Designing an antibody Fv against intestinal fatty acid-binding protein

The surface this antibody covered on intestinal fatty acid-binding protein consisted of a helix, bearing both hydrophobic side chains and lysines, and the loops and short stretch of strand beside it.

Target sequence: MAFDGAWKIDRNENYDKFMEKMGINVVKRKLAAHDNLKLIITQEGNKFTVKESSTFRNIEIVFELGVTFNYSLADGTELTGNWNLEGNKLVGKFQRVDNGKELNTVREIIGDEMVQTYVYEGVEAKRIFKKN

Starting antibody: VH: QITLKESGPTLVKPTQTLTLTCTVSGFSLTNYGIHWIRQPPGKALEWLGVIFFFDLTFYNAAFMSRLTITKDNSKNQVVLTMNNMDPVDTATYYCARSTAQNLFEDYWGQGTLVTVSS VL: DIQMTQSPSSLSASVGDRVTITCKASQDIGKDLAWYQQKPGKAPKLLIYDASKRATGVPDRFSGSGYGTDFTFTISSLQPEDIATYFCQQYWGVPFTFGQGTKLEIK

Backbone model:
């Protein structure tokens, strides 16, 4: 499956401005810039298991395509939404529980990298992972 | 069981350097921030600074010129160094922990009173 | 620095009373507000975080509310063991400043 494997964060683009727009305080943003985030992704049919490992936390997320679930970001922001496959892109459409505003995200394999794009209130950021 | 304990001198002369050690147990310093907070007798708490992973530190600007916080993960210790002590620095000094996700102090040491006088 | 102003500075109440303490921030801090209890000679103890969430093991008579600049801490039915000084702390911006405290006494 295209997203299967162990992925390690390599670099971020505009992530500080995205986090600032999300209302994340400067201390958390500076800590996030030094994060050594790793993702282990396993897909079985429509079911994804994503193990997140970082200096902030170690969690496992299980979701099915098209099925709404709840997810807490590392800063404690609560989201509700779902993931779907649209062609070769994994598309996440989420809303913040506290204000109802949309956070949209896309995972895409480009070459040997997984690129995750985020959009919140007109601010776009990217987190780029390499196979570990 | 999560514990934090402050240790160091209880009496310091003006102009001397204070060194306090926070020794922790029941959690790893690699995953938590250690804050230093002081409370002058009968007064409000004053936040001094915090150290997180990768030795990322944040200081109260009022103390930044004379304050250093360092840590040794292998010894479960965080060290506060404060130069040029003055009688107004007389306070109970606390260390306390937080997570990187939650910046409030969920566990505190019992504190140590440091008196600065001739 | 973000200033945290508590009201009242002291208060007396009877066992069983509803007690309310307020905390006002000098700027918008969102939900980044904690409440602590400090008994004489003891370290502070966390009661409420993120303005409204109770810490583990904290009785449900303690609650908090607010967002932005105006925050409220409530004890729904005062107990004798609740005699302490209570204070708020913001953790939106460095330094993570504390309120001056509210000394609570039993009549």
């Amino acid at each position: 499956m295209a997203f299967d494997g162990a992925w390690k964060i390599d670099r971020n683009e505009n992530y500080d401005k995205f986090m600032e727009k999300m209302g994340i305080n400067v201390v958390k943003r500076k800590l996030a810039a030094h994060d050594n985030l790793k993702l282990i992704i396993t897909q079985e049919g429509n079911k994804f298991t994503v193990k997140e490992s970082s200096t902030f936390r170690n969690i496992e997320i299980v979701f099915e395509l098209g099925v709404t679930f709840n997810y807490s970001l590392a800063d404690g922001t609560e989201l509700t939404g779902n993931w779907n496959l649209e062609g070769n892109k994994l598309v996440g459409k989420f809303q913040r529980v506290d204000n109802g505003k949309e956070l949209n995200t896309v995972r895409e394999i480009i070459g040997d990298e997984m690129v995750q794009t985020y959009v919140y209130e007109g601010v776009e950021a990217k987190r780029i992972f390499k196979k570990n | 069981q999560i514990t934090l304990k402050e240790s160091g001198p209880t009496l310091v002369k003006p102009t001397q350097t204070l060194t306090l050690t926070c020794t922790v147990s029941g959690f790893s310093l690699t995953n938590y921030g250690i804050h230093w907070i002081r409370q002058p007798p009968g007064k409000a708490l004053e936040w001094l600074g915090v150290i997180f992973f990768f030795d990322l530190t944040f200081y109260n600007a009022a103390f930044m010129s004379r304050l250093t916080i360092t840590k040794d993960n292998s010894k479960n210790q965080v060290v506060l160094t404060m130069n040029n002590m003055d009688p107004v620095d007389t306070a109970t000094y606390y260390c306390a922990r937080s997570t990187a996700q939650n910046l409030f102090e969920d566990y505190w040491g019992q504190g140590t009173l440091v008196t600065v006088s001739s | 620095d973000i200033q945290m102003t508590q009201s009242p500075s002291s208060l007396s109440a009877s066992v069983g009373d509803r007690v309310t303490i307020t905390c006002k921030a000098s700027q918008d801090i969102g939900k980044d507000l904690a409440w602590y209890q400090q008994k004489p000679g003891k370290a502070p103890k966390l009661l409420i975080y993120d303005a409204s969430k109770r810490a583990t093991g904290v009785p449900d008579r303690f609650s908090g509310s607010g967002y932005g600049t105006d925050f409220t801490f409530t004890i729904s039915s005062l107990q004798p063991e609740d005699i302490a000084t209570y204070f708020c702390q913001q953790y939106w911006g460095v330094p993570f400043t504390f309120g001056q405290g509210t000394k609570l006494e039993i009549k």

Nothing was measured in a lab: structures and outcomes alike were computed. H: and L: mark the antibody's heavy and light chains, target residues have no prefix, and numbering is sequential along each chain. Each round began from the best design so far, the reference, which changed only when a variant beat it.

Round 1 swapped H:Leu56 to Lys and H:Phe58 to Leu in CDR-H2. The original leucine lay against Leu31 and His34, the phenylalanine against Val27 and Lys30. Predicted affinity fell far below that of the reference. No reliable pose emerged. A new lysine near Lys30 may have been unwelcome, but the two swaps could not be separated.

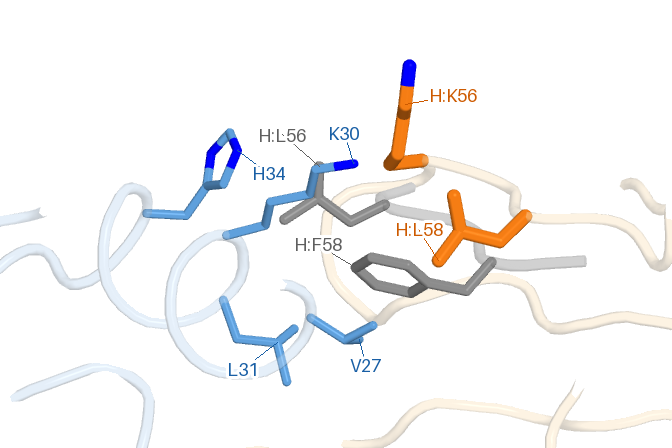
H:Leu56 to Lys and H:Phe58 to Leu, with old side chains gray, new ones orange, and target Val27, Lys30, Leu31 and His34 blue. These views use one predicted model apiece and draw its polar contacts as dashes; only those that persist from model to model count as bonds in the text.

Round 2 changed H:Phe53 to Leu in CDR-H2 and H:Ala100 to Ile in CDR-H3. The ring had touched Leu31, Thr55 and Phe56, the alanine only Phe56. In modelled binding, variant and reference roughly tied. H:Leu53 kept only Thr55, while H:Ile100 reached Leu31 and Phe56, so added bulk on one loop perhaps compensated for its loss on the other.

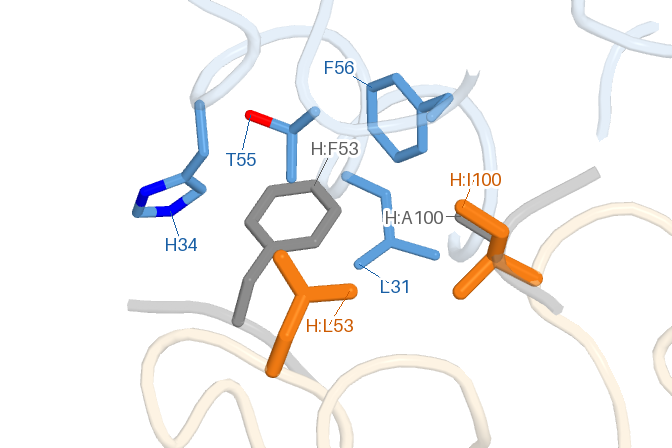
H:Phe53 to Leu and H:Ala100 to Ile, with target Leu31, His34, Thr55 and Phe56.

Round 3 swapped L:Phe96 to Leu, at a CDR-L3 position resting on Val27. With this swap included, the antibody was expected to underperform the reference. It could not be placed with confidence. Since leucine is also hydrophobic, the ring's size or flat shape probably mattered.

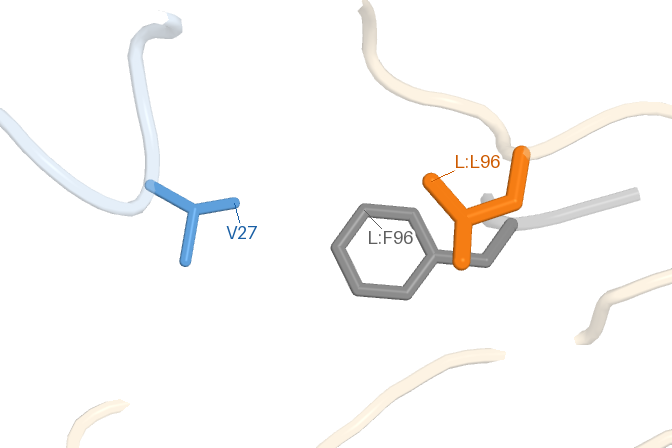
L:Phe96 to Leu, with target Val27.

Round 4 combined H:Leu56 to Ala, H:Gln101 to Met and L:Phe96 to Arg. The leucine had contacted Leu31 and His34, and the phenylalanine Val27. The glutamine, in CDR-H3, had touched Ala74 and hydrogen-bonded to its backbone, while its own backbone bonded to Lys28. Predicted binding trailed the reference by a wide margin. There was no dependable pose to inspect, though a charge beside Val27 was one plausible cost.

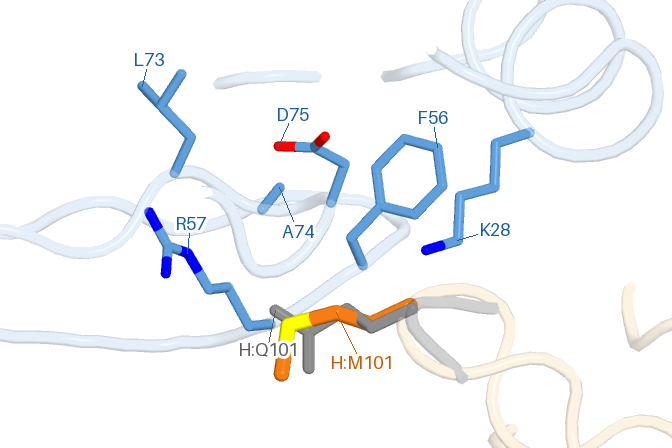
H:Gln101 to Met, with target Lys28, Phe56, Ala74 and Asp75.

Round 5 swapped H:Phe58 to Leu, H:Gln101 to Ile and L:Tyr91 to Val. The first had touched Val27 and Lys30, the second Lys28 and Ala74, and the third had hydrogen-bonded to Asn25 through its own backbone. Computed affinity rose, and this variant became the reference. H:Leu58 kept Val27, and L:Val91 kept the backbone bond. H:Ile101 traded hydrogen bonds for packing against Phe56, Ala74 and Asp75. That patch may have preferred a hydrophobic partner, although no single swap could take the credit.

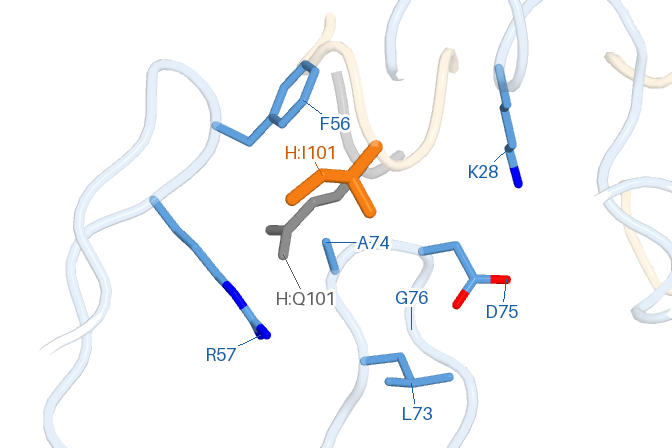
H:Gln101 to Ile, with target Lys28, Phe56, Ala74 and Asp75.

Round 6 changed H:Phe53 to Lys and H:Ile101 back to Gln. The ring had been lying on Thr55 and Phe56, the isoleucine on Phe56, Ala74 and Asp75. The predicted advantage in binding went to the reference. The pose moved, and H:Lys53 touched only Thr55. The glutamine recovered its hydrogen bonds, but these apparently did not make up for replacing two hydrophobic side chains.

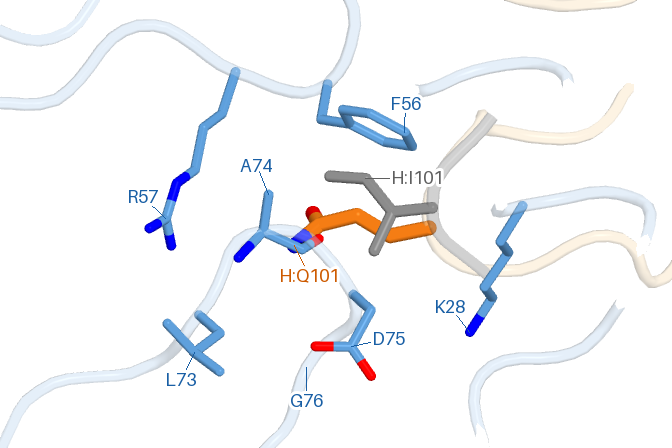
H:Ile101 to Gln, with target Lys28, Phe56, Ala74 and Asp75.

Round 7 swapped H:Ala100 to Pro and H:Asn102 to Tyr. The alanine had sat against Phe56, while the asparagine only brushed Lys28 and Asp75. Carrying both swaps, the antibody was expected to track the reference closely. The tyrosine settled on Asp75 and Gly76, but the proline merely grazed Leu31 and Phe56, so gain and loss may have cancelled.

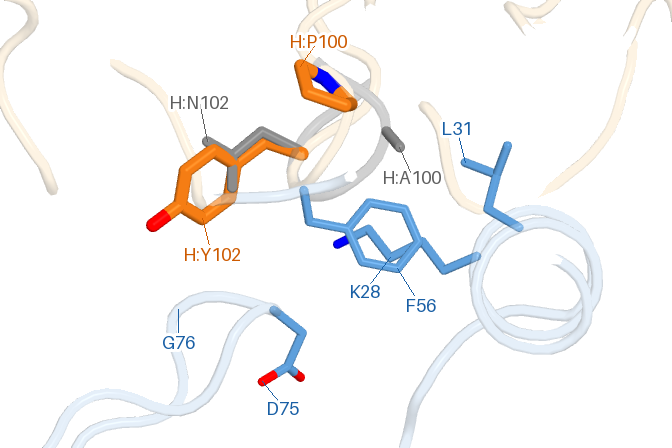
H:Ala100 to Pro and H:Asn102 to Tyr, with target Lys28, Leu31, Phe56, Asp75 and Gly76.

Round 8 paired H:Ala100 to Met with L:Phe96 to Ile, at positions touching Phe56 and Val27 respectively. Modelled binding lagged far behind the reference. The methionine reached Leu31 and Phe56, but L:Ile96 had no stable target contact, the pose shifted, and the salt bridge from L:Asp32 to Lys28 disappeared. Given round 3, losing the ring was the likelier cause.

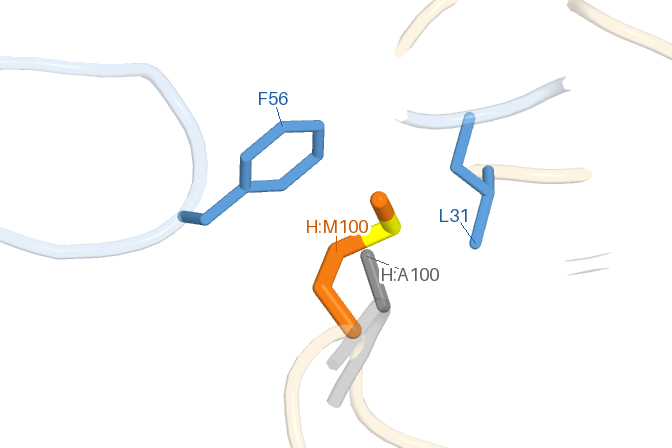
H:Ala100 to Met, with target Leu31 and Phe56.

Round 9 swapped H:Ile101 to Leu and H:Phe104 to Ala. The isoleucine had covered Phe56, Ala74 and Asp75, whereas the phenylalanine had no consistent target contact. Predicted affinity increased, and both swaps entered the reference. H:Leu101 touched Phe56 and Ala74, and H:Ala104 found no steady partner, so the contacts did not explain the gain. Side-chain fit or loop shape might have contributed.

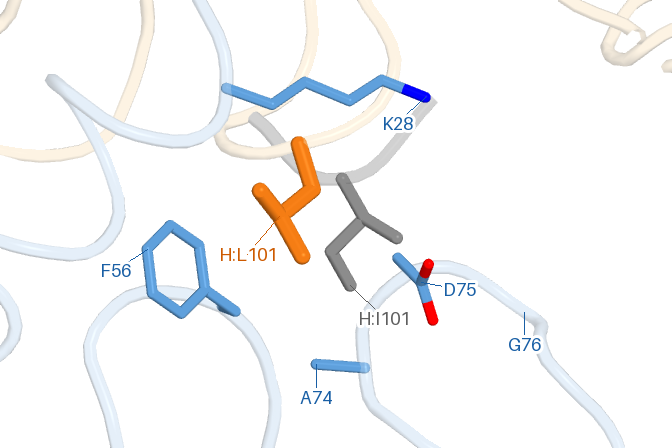
H:Ile101 to Leu, with target Lys28, Phe56, Ala74 and Asp75.

Round 10 changed only H:Phe53 to Lys, where the ring now lay against His34 and Thr55. The computed binding comparison heavily favored the reference. Lysine kept Thr55 but not His34, and neighboring H:Phe54 lost Leu31. A flexible, charged chain was probably a poor substitute for a broad nonpolar face.

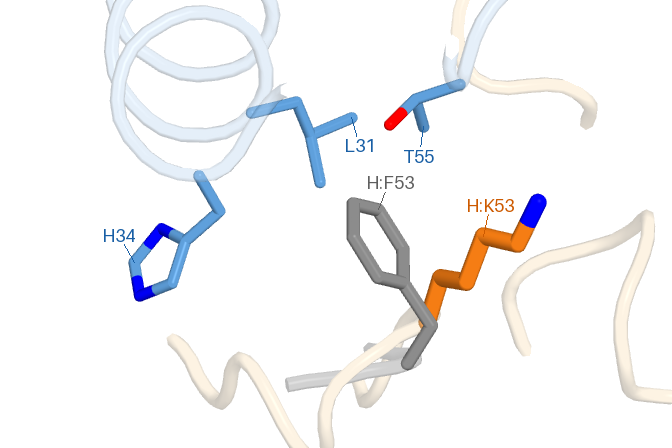
H:Phe53 to Lys, with target Leu31, His34 and Thr55.

Round 11 swapped H:Thr99 to Val, at a CDR-H3 position with no persistent target contact. With valine there, the antibody was predicted to outbind the reference, and it took over that role. Valine made no steady contact either, but H:Leu101 gained Leu31, and L:Lys53 regained a hydrogen bond to the Gly76 backbone. Replacing a hydroxyl with a methyl may have helped indirectly by adjusting how the loop sat.

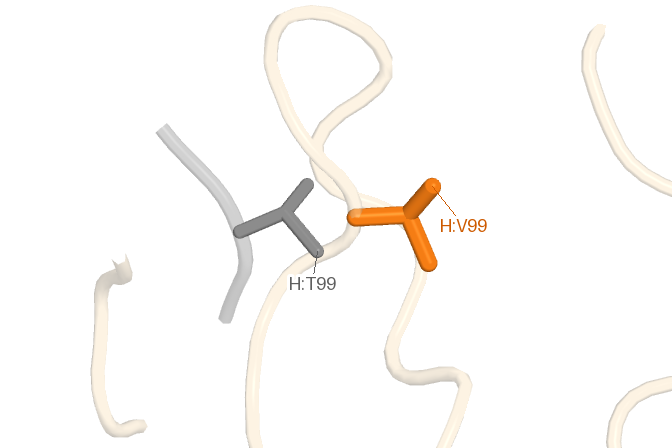
H:Thr99 to Val, with no target residue near enough to draw.

Round 12 returned H:Leu101 to Ile. The leucine had nestled among Leu31, Phe56, Ala74 and Asp75, with its backbone hydrogen-bonded to Lys28. Predicted binding fell short of the reference. Isoleucine retained only Phe56 and Ala74, and the bond from L:Lys53 to Gly76 was lost. As the two residues are isomers, this pointed to shape: branching next to the backbone seemed to fit less well.

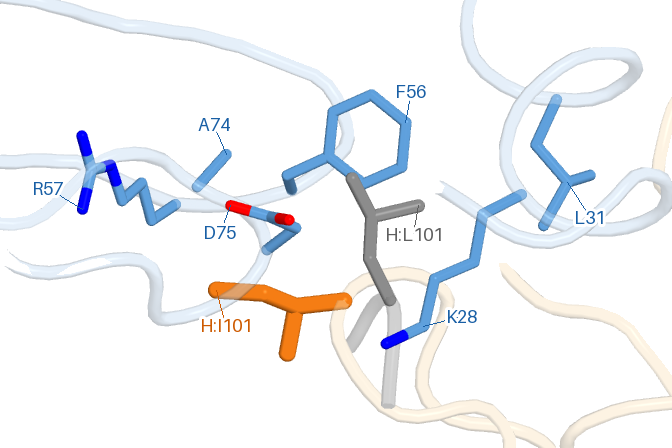
H:Leu101 to Ile, with target Lys28, Leu31, Phe56, Ala74 and Asp75.

Round 13 tried H:Phe53 to Lys in the current reference, where the ring spanned His34, Thr55 and Phe56. Modelled affinity decreased. The lysine touched Thr55 and hydrogen-bonded to its backbone, which apparently did not repay the lost packing against two aromatic residues.

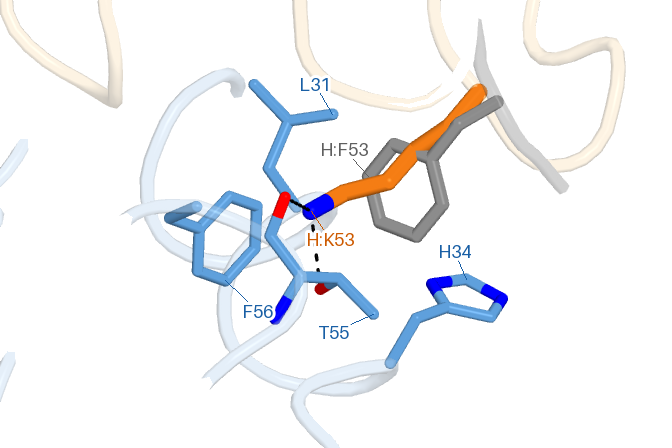
H:Phe53 to Lys, with target Leu31, His34, Thr55 and Phe56.

Round 14 swapped L:Val94 to Thr, at a CDR-L3 position that just skimmed Val27. Predicted binding was about level with the reference, which stayed. Threonine made the same glancing contact, presumably too marginal for the added polarity to matter.

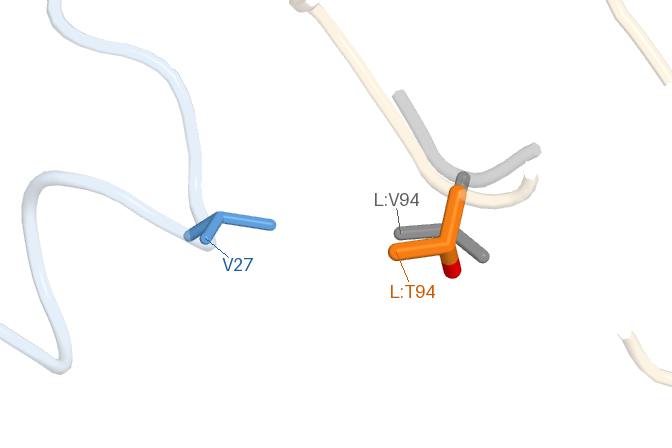
L:Val94 to Thr, with target Val27.

The best design was therefore the one from round 11, carrying H:Phe58 to Leu, H:Thr99 to Val, H:Gln101 to Leu, H:Phe104 to Ala and L:Tyr91 to Val. It ranked far above the start, with moderate confidence in its predicted interface.

Final antibody: VH: QITLKESGPTLVKPTQTLTLTCTVSGFSLTNYGIHWIRQPPGKALEWLGVIFFFDLTLYNAAFMSRLTITKDNSKNQVVLTMNNMDPVDTATYYCARSVALNLAEDYWGQGTLVTVSS VL: DIQMTQSPSSLSASVGDRVTITCKASQDIGKDLAWYQQKPGKAPKLLIYDASKRATGVPDRFSGSGYGTDFTFTISSLQPEDIATYFCQQVWGVPFTFGQGTKLEIK

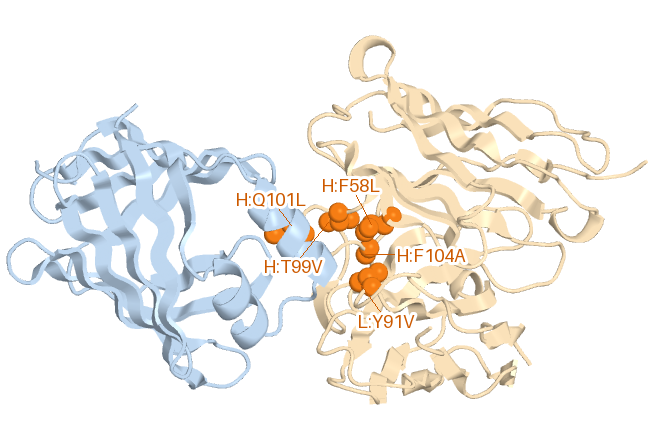
The final complex, with the target pale blue, the antibody pale orange, and side chains that differ from the start as orange spheres.

Overall, the predictions favored hydrophobic cover over the target's Val27, Leu31, His34, Phe56 and Ala74. The clearest preferences were phenylalanine at L:96 against Val27, leucine rather than isoleucine at H:101 between the helix and loops, and a nonpolar residue at H:53, where phenylalanine served and leucine was tolerated alongside H:Ile100. Valine at H:99 helped without steady contact. H:Phe52, H:Phe54, H:Leu56, H:Leu58 and H:Leu103 completed the cover on the helix. Around it lay salt bridges from L:Asp32 to Lys28 and from L:Lys53 to Glu78, neither tested by a swap.

The predictions disfavored lysine at H:53 and every variant that removed the ring at L:96. Both variants altering H:Leu56 also fared badly, though each carried other swaps. On this surface, well-fitted nonpolar side chains were generally predicted to do better than polar replacements, even those that added a hydrogen bond.